Target: ketosteroid isomerase from Aliterella atlantica CENA595, possibly one domain of the full protein.

Target sequence: MSQAAQKAAISQYYASLAAMDRDGWLEVLAADAVIYDPVGKPPLRVQENSPKFFDLLSRFYKQFAIVQDYVFIVGQKAAVKWTMRVVAINERTAKAEGISVFEFDKQGKIALIESYWDEASIKGQLAG

Starting binder, a 64-residue minibinder: SDDEEKELLAYRIILEVAAKYADNPEFDKILAKELRKNGLSEKRTKEAVADYHQFRPIFLMAAQ

Co-folded model of the target and the binder:
Amino acid sequence: MSQAAQKAAISQYYASLAAMDRDGWLEVLAADAVIYDPVGKPPLRVQENSPKFFDLLSRFYKQFAIVQDYVFIVGQKAAVKWTMRVVAINERTAKAEGISVFEFDKQGKIALIESYWDEASIKGQLAG
Amino acid sequence: SDDEEKELLAYRIILEVAAKYADNPEFDKILAKELRKNGLSEKRTKEAVADYHQFRPIFLMAAQ
Repeated sequence: MSQAAQKAAISQYYASLAAMDRDGWLEVLAADAVIYDPVGKPPLRVQENSPKFFDLLSRFYKQFAIVQDYVFIVGQKAAVKWTMRVVAINERTAKAEGISVFEFDKQGKIALIESYWDEASIKGQLAG
Repeated sequence: SDDEEKELLAYRIILEVAAKYADNPEFDKILAKELRKNGLSEKRTKEAVADYHQFRPIFLMAAQ
């Protein structure tokens, strides 16, 4: 599949998260896709775990956006450096940055995401 | 529904405990004790602890 198609799938993945649009998010993911975000945490199995994931996002966040700072694609893998900015329901804000590795299956769907970032980096930013 | 009310109660308790004890090495035990104290079943308590770890960034941001 083309790098343009891979970039479009990654863009839809992040745009769907920002819109809290589970259907658009699932459209670019393989049915058996697994997400480690961050790595070291229990995996998110996209069909099984995403209804609660999106429910929690909408309960606690007014807005968030993920900007793709750099995208590098080799074969069926992409490395993405990103910056995330969130606005919590209480109007407080935080930002984080990280690197995610995407793996595509033969149908051009995202099958695996491994995200490297420090969850503790957002602690305290929303305190005050 | 009753299941929805119990889930919302569990989330509220997660936020309260995480706000005080997120860095405590005994966090899971503290959270489980507080959930049981508030009438949540052993099964729902285990699920809530698992949910915290599954969705930790969401809860940490919200607990601020």

Every structure and outcome described here is computed by a structure prediction model, and none has been tested in the laboratory.

Variant 1: Y11V/Q54F

Q: In the starting design, the binder's Tyr11 on helix 1 packs against the target's Leu56, and Gln54 on helix 3 uses its side chain to hydrogen-bond the backbone of the target's Pro43. What happens when they become valine and phenylalanine?

A: A large predicted loss, so the starting design remains the running best. The model finds no placement it trusts for this variant, so the fate of both contacts is unknown. Val11 is smaller and Phe54 cannot make a side-chain hydrogen bond, but the two mutations come together and neither can be singled out.

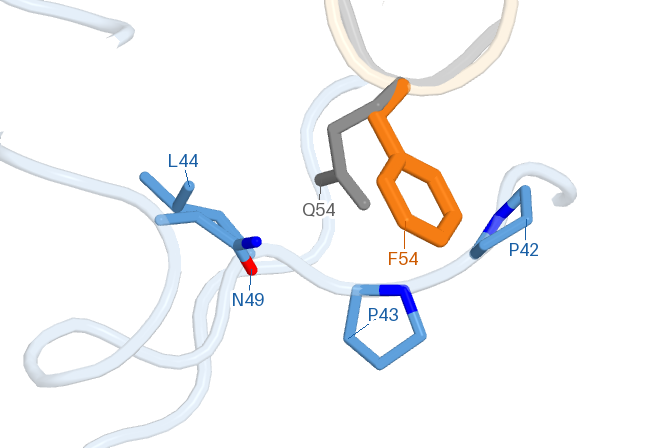
Close-up of Q54F, with the old side chain in gray, the new one in orange and the target's Pro42, Pro43, Leu44 and Asn49 in blue. Throughout, dashed lines are the polar contacts of just the one model drawn; the text follows the consensus of the predictions, so the two can differ.

Variant 2: L8F/M61H

Q: Leu8 on helix 1 rests on the target's Arg59. Met61, near the end of helix 3, reaches the target's Tyr61, Met84, Val86, Ile122 and Leu126. How do phenylalanine at 8 and histidine at 61 fare?

A: Predicted binding is much weaker, and the starting design stays in place. No reliable pose emerges. Histidine is more polar than methionine, which plausibly suits this largely greasy pocket less well, though L8F may share the blame.

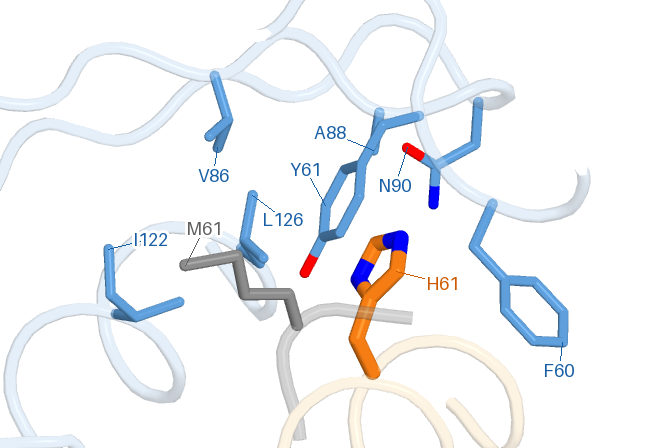
Close-up of M61H with the target's Phe60, Tyr61, Val86, Ala88, Asn90, Ile122 and Leu126.

Variant 3: Q64N

Q: Gln64, the binder's last residue, touches the target's Leu126. What does the shorter asparagine do?

A: It makes essentially no difference to predicted binding, and the starting design is kept. Asn64 still touches Leu126, and its backbone now hydrogen-bonds the target's Arg92. That extra bond brings no visible benefit; the contacts do not say why.

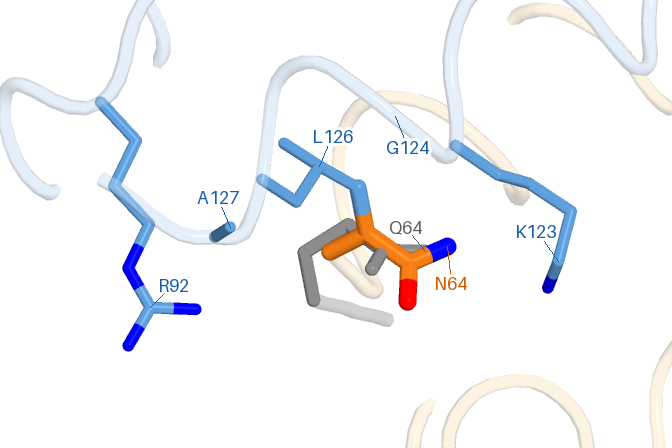
Close-up of Q64N with the target's Arg92, Lys123, Gly124, Leu126 and Ala127.

Variant 4: F55A/R56M

Q: On helix 3, Phe55 lies against the target's Leu44, Lys52, Phe53 and Leu56, while Arg56 forms a salt bridge with the target's Glu119. What if they become alanine and methionine?

A: The result is a large predicted loss, and the variant is dropped. The model cannot place it with confidence. Alanine removes the aromatic ring and methionine removes the positive charge; either could matter, and this pair cannot separate them.

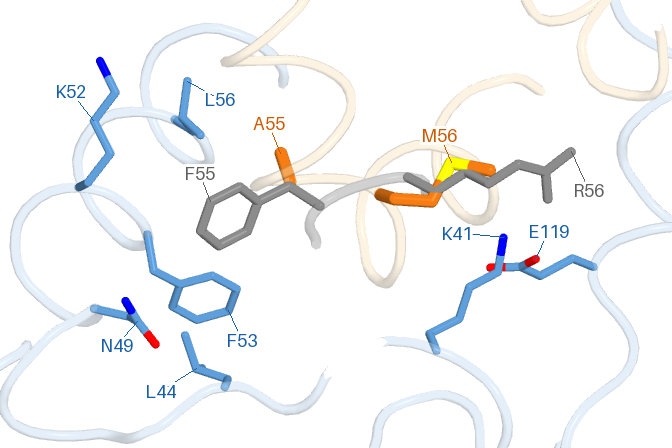
Close-up of F55A/R56M with the target's Lys41, Leu44, Asn49, Lys52, Phe53, Leu56 and Glu119.

Variant 5: F55L

Q: Here Phe55 changes alone, to leucine. Can a smaller greasy side chain do the same job?

A: Not according to the model: predicted binding is weaker, and the starting design continues. The pose is again uncertain, so the new contacts cannot be read. Leucine is hydrophobic but lacks the ring, which suggests that greasiness alone is not enough here.

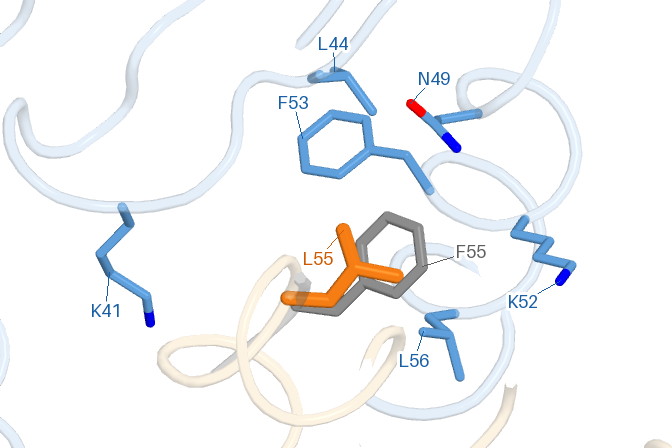
Close-up of F55L with the target's Lys41, Leu44, Asn49, Lys52, Phe53 and Leu56.

Variant 6: D51N/Q54L

Q: Asp51, on helix 3, forms a salt bridge with the target's Lys52, and Gln54 hydrogen-bonds the backbone of Pro43. What follows if they become asparagine and leucine?

A: A large predicted gain, making this variant the running best. Asn51 gives up the salt bridge and keeps only a marginal contact with Lys52. Leu54 trades its hydrogen bond for packing on the target's Pro42 and Leu44, a fitting exchange of polar for greasy contact. That may be what helps, but the mutations were not tested apart.

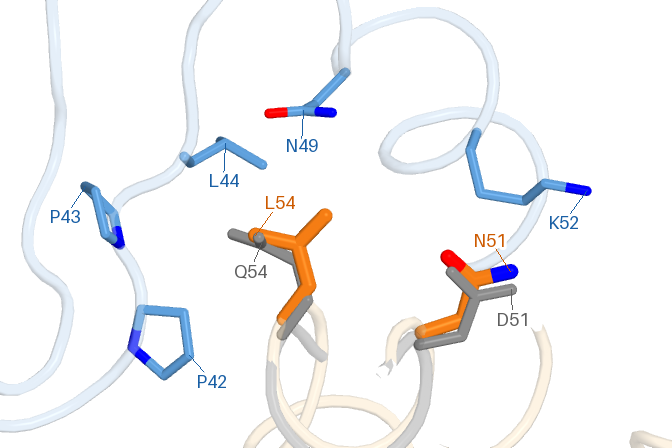
Close-up of D51N/Q54L with the target's Pro42, Pro43, Leu44, Asn49 and Lys52.

Variant 7: R36I/F55Y

Q: Arg36 on helix 2 has no steady contact with the target, while Phe55 now also reaches the target's Asn49. What do isoleucine at 36 and tyrosine at 55 change?

A: Predicted binding is weaker, so the D51N/Q54L design is retained. Ile36 still has no steady contact, and Tyr55 keeps every neighbor Phe55 had. The listed contacts therefore do not explain the loss. Tyrosine's added hydroxyl may be unwelcome, but R36I could also contribute.

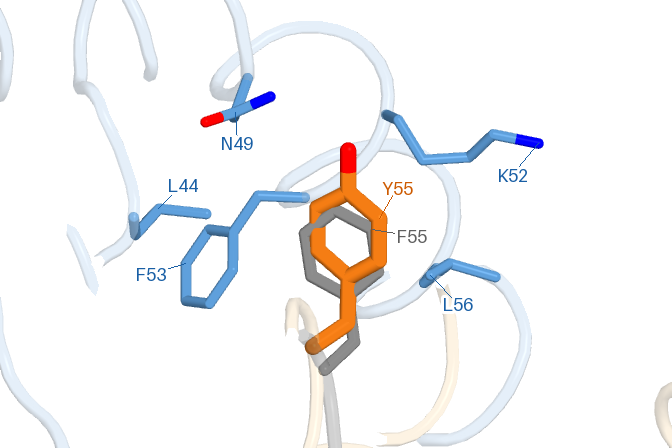
Close-up of F55Y with the target's Leu44, Asn49, Lys52, Phe53 and Leu56.

Variant 8: L15F/H53L

Q: Leu15 on helix 1 packs against the target's Phe60, and His53 on helix 3 packs against the target's Pro42. How does the interface respond to phenylalanine at 15 and leucine at 53?

A: With a large predicted loss; the running best is unchanged. Phe15 still meets Phe60, but Leu53 has only a slight hold on Pro42 and Lys41. Elsewhere, the binder's Phe55 loses Asn49 and its Phe59 loses Phe60. The weakened packing fits the result, without showing which mutation causes it.

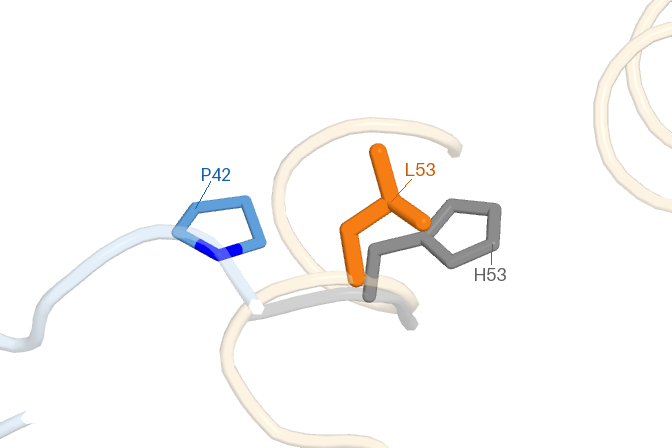
Close-up of H53L with the target's Pro42.

Variant 9: R56E

Q: Arg56 pairs with the target's Glu119 but also sits near the target's positively charged Lys41. What does reversing its charge do?

A: It brings a large predicted loss, and Arg56 stays. The model offers no dependable pose. A negative side chain cannot keep the salt bridge with Glu119 and would be expected to repel it, a likely reason for the drop despite Lys41 nearby.

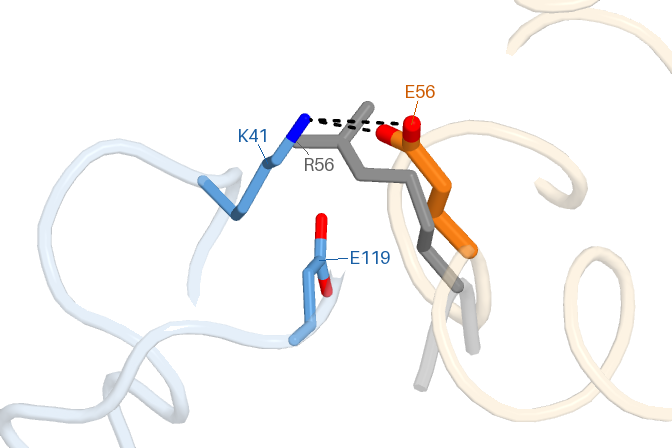
Close-up of R56E with the target's Lys41 and Glu119.

Variant 10: F59Y

Q: The binder's Phe59, on helix 3, packs against the target's Leu56 and Phe60. What does adding a hydroxyl, by way of tyrosine, do?

A: The variant shows a predicted loss and is not carried forward. Tyr59 keeps both neighbors, and Pro57 and Ile58 even gain contacts with Glu119 and Phe60. The contact list offers no explanation; a polar group placed among greasy residues is one possible cause.

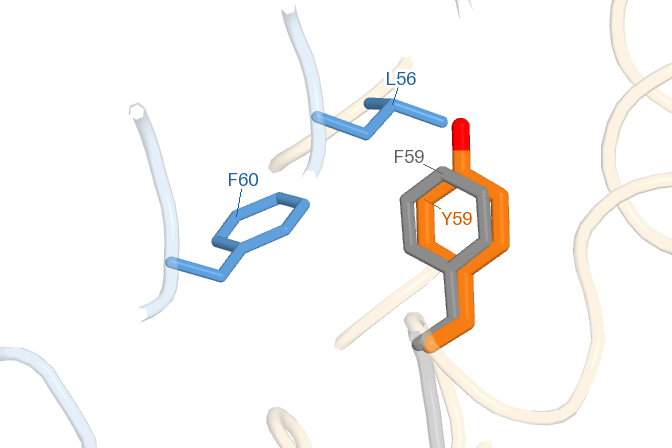
Close-up of F59Y with the target's Leu56 and Phe60.

Variant 11: F55W/F59A

Q: What if Phe55 grows into tryptophan while Phe59 shrinks to alanine?

A: Predicted binding falls sharply, and both phenylalanines remain in the running best. With no trustworthy pose, the new contacts are unknown. Alanine is too small to replace much of Phe59's packing, while tryptophan may be too bulky at 55; the pair leaves their shares unresolved.

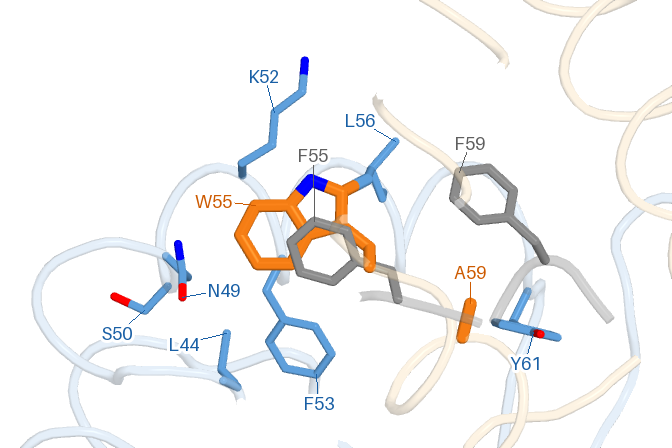
Close-up of F55W/F59A with the target's Leu44, Asn49, Ser50, Lys52, Phe53, Leu56 and Tyr61.

Variant 12: Y11D

Q: In the running best, Tyr11 hydrogen-bonds the target's Lys52 and packs on Leu56, Arg59 and Phe60. What does a small, negatively charged aspartate do instead?

A: It gives a predicted gain and becomes the running best. Asp11 forms salt bridges with both Lys52 and Arg59, keeping contact with Leu56 but losing Phe60. It also lies near the target's Asp55, a like charge. The likely reason for the gain is that two attractions to positive residues outweigh that repulsion.

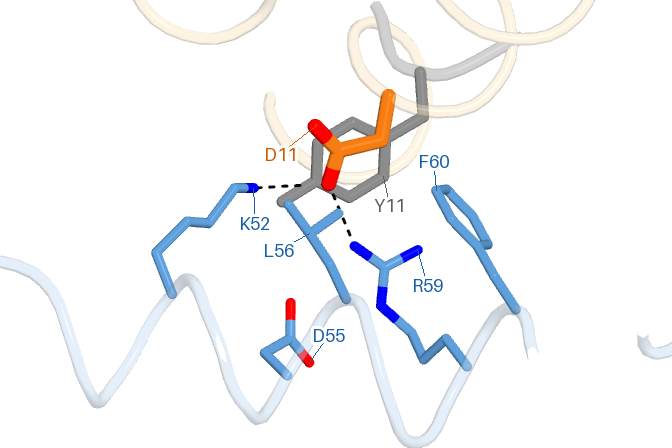
Close-up of Y11D with the target's Lys52, Asp55, Leu56, Arg59 and Phe60.

Variant 13: A22G/Q64R

Q: Ala22, in a loop, only grazes the target's Lys123. Gln64 touches Leu126 and hydrogen-bonds Arg92 through its backbone. What do glycine and arginine do there?

A: Predicted binding is level with the running best, which is kept. Gly22 has no steady contact. Arg64 still touches Leu126 but loses the backbone bond and brings its positive charge near Arg92. Any cost of that crowding is too small to show, or is offset elsewhere.

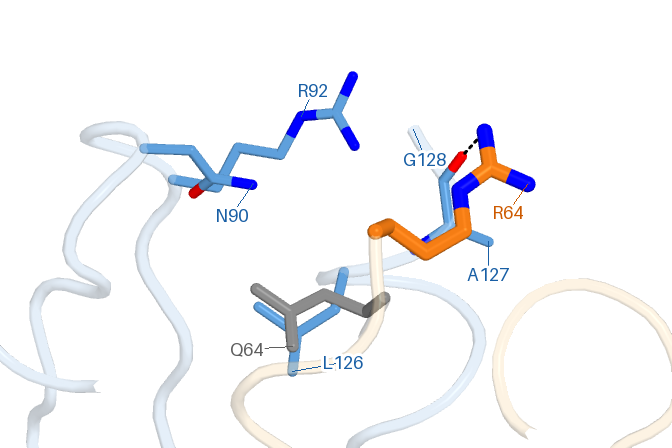
Close-up of Q64R, with the old binder laid onto the new pose, and the target's Asn90, Arg92, Leu126, Ala127 and Gly128.

Variant 14: L54Q/R56E

Q: Leu54 packs on the target's Pro42, Leu44 and Asn49, and its backbone bonds Lys41. What if glutamine returns at 54 while glutamate replaces Arg56?

A: A large predicted loss, and the Y11D design holds its place. Gln54 regains the side-chain bond to Pro43's backbone but loses the greasy packing. Glu56 pairs with Lys41 yet sits beside Glu119, its like charge. Both changes could hurt; the earlier R56E result makes the charge reversal a strong suspect.

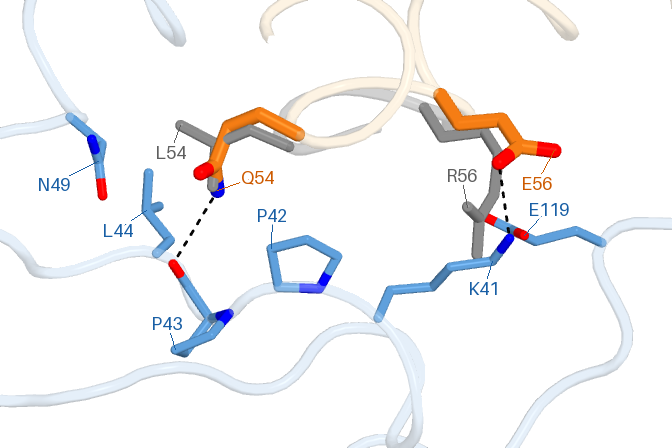
Close-up of L54Q/R56E with the target's Lys41, Pro42, Pro43, Leu44, Asn49 and Glu119.

Variant 15: L54K

Q: How does position 54 take a long, positively charged lysine?

A: Poorly: there is a predicted loss, and Leu54 stays. Lys54 touches only Asn49, giving up Pro42, Leu44 and the backbone bond to Lys41. A charged side chain is a weaker match for proline and leucine, and Lys41 nearby is also positive, which probably adds to the mismatch.

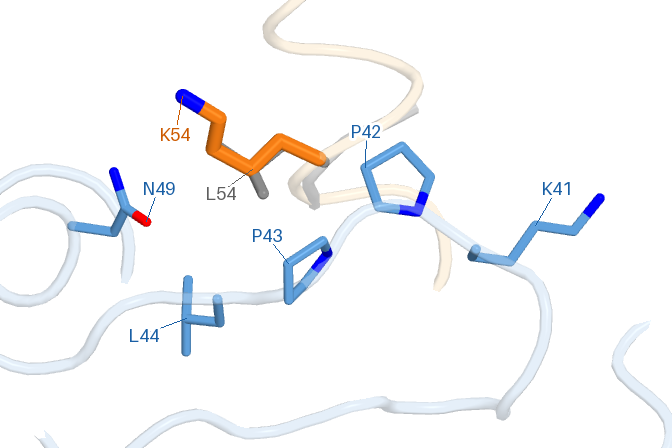
Close-up of L54K with the target's Lys41, Pro42, Pro43, Leu44 and Asn49.

Variant 16: D23A/I58V

Q: Asp23, in a loop, packs on the target's Lys123. Ile58, on helix 3, packs on Phe53, Leu56, Leu57, Phe60 and Tyr61. What happens with alanine at 23 and the slightly smaller valine at 58?

A: Predicted binding is stronger, and this variant takes over as the running best. Ala23 barely reaches Lys123. Val58 loses Phe60 but keeps its other neighbors and its backbone bond to Tyr61. Met61 gains Lys95 and Ala96, and Gln64 gains Arg92. A small shift in fit may explain this, but credit cannot be divided between the mutations.

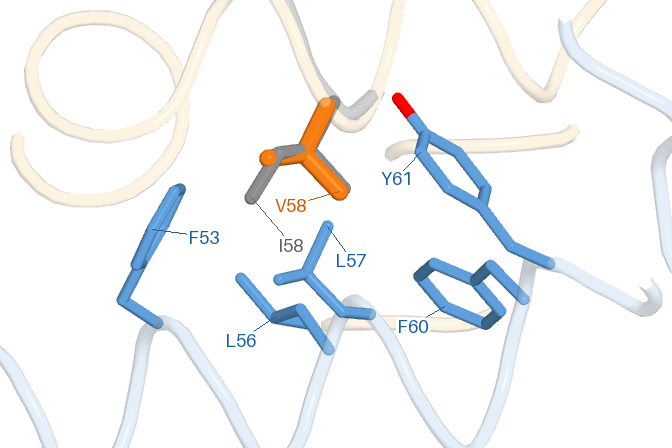
Close-up of I58V with the target's Phe53, Leu56, Leu57, Phe60 and Tyr61.

Variant 17: Q64W

Q: Gln64 now packs on the target's Arg92, Thr93 and Ala94. Does a large aromatic side chain serve better at this end of the binder?

A: No, the model predicts a loss, and Gln64 is retained. Trp64 turns to Ile122 and Lys123, abandoning all three former neighbors. Leu54 also loses Pro42 and its backbone bond to Lys41. Tryptophan's bulk may force this rearrangement.

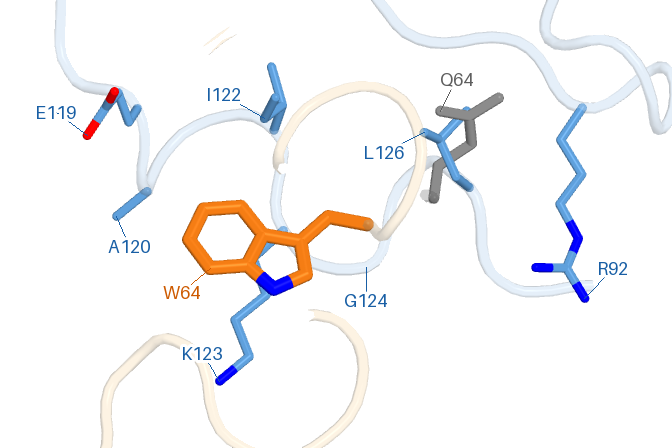
Close-up of Q64W with the target's Arg92, Glu119, Ala120, Ile122, Lys123, Gly124 and Leu126.

Variant 18: A22S/F55M

Q: Ala22 brushes Lys123 and Leu126, while Phe55 still packs on Leu44, Asn49, Lys52, Phe53 and Leu56. What do serine and methionine do?

A: They produce a large predicted loss, and the D23A/I58V design stands. The model reaches no firm pose. Methionine is greasy but not aromatic, so losing the ring at 55 is a plausible cause, though A22S cannot be excluded.

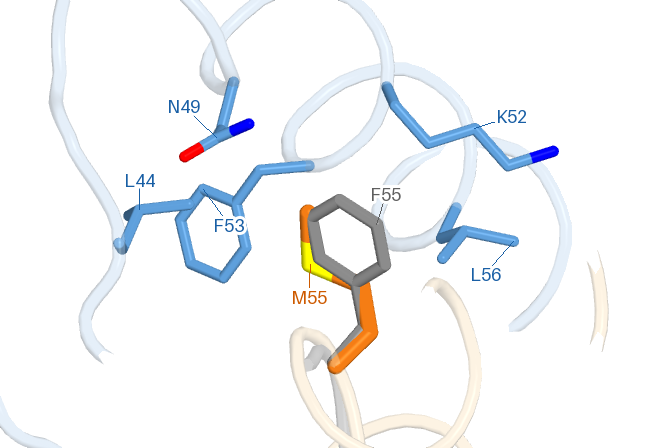
Close-up of F55M with the target's Leu44, Asn49, Lys52, Phe53 and Leu56.

What this target wants

Q: Which design finishes best?

A: The one carrying D51N, Q54L, Y11D, D23A and I58V, with a large predicted gain over the start.

Final binder: SDDEEKELLADRIILEVAAKYAANPEFDKILAKELRKNGLSEKRTKEAVANYHLFRPVFLMAAQ

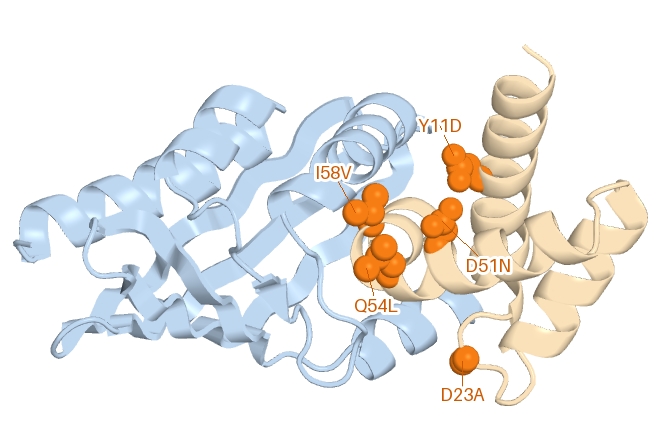
The whole final complex, with the target in pale blue, the binder in pale orange and the side chains that differ from the start as orange spheres.

Q: What do the predictions favor in a binder for this target?

A: They favor a helix 3 that carries most of the interface. Position 55 wants phenylalanine: leucine alone loses, and alanine, tyrosine, tryptophan and methionine all lose in pairs. Phenylalanine also suits 59, where tyrosine alone loses. Position 54 favors greasy leucine beside Pro42 and Leu44; lysine is worse there. Position 56 needs a positive charge facing Glu119, and glutamate should be avoided. Valine at 58 and methionine at 61 fit the greasy surface, though the evidence for both comes from paired mutations.

On helix 1, aspartate at 11 is favored for reaching Lys52 and Arg59. At the binder's end, position 64 tolerates asparagine, and arginine when paired with A22G, but not bulky tryptophan. Contact lists alone are an incomplete guide: tyrosine at 59 keeps its neighbors and still loses.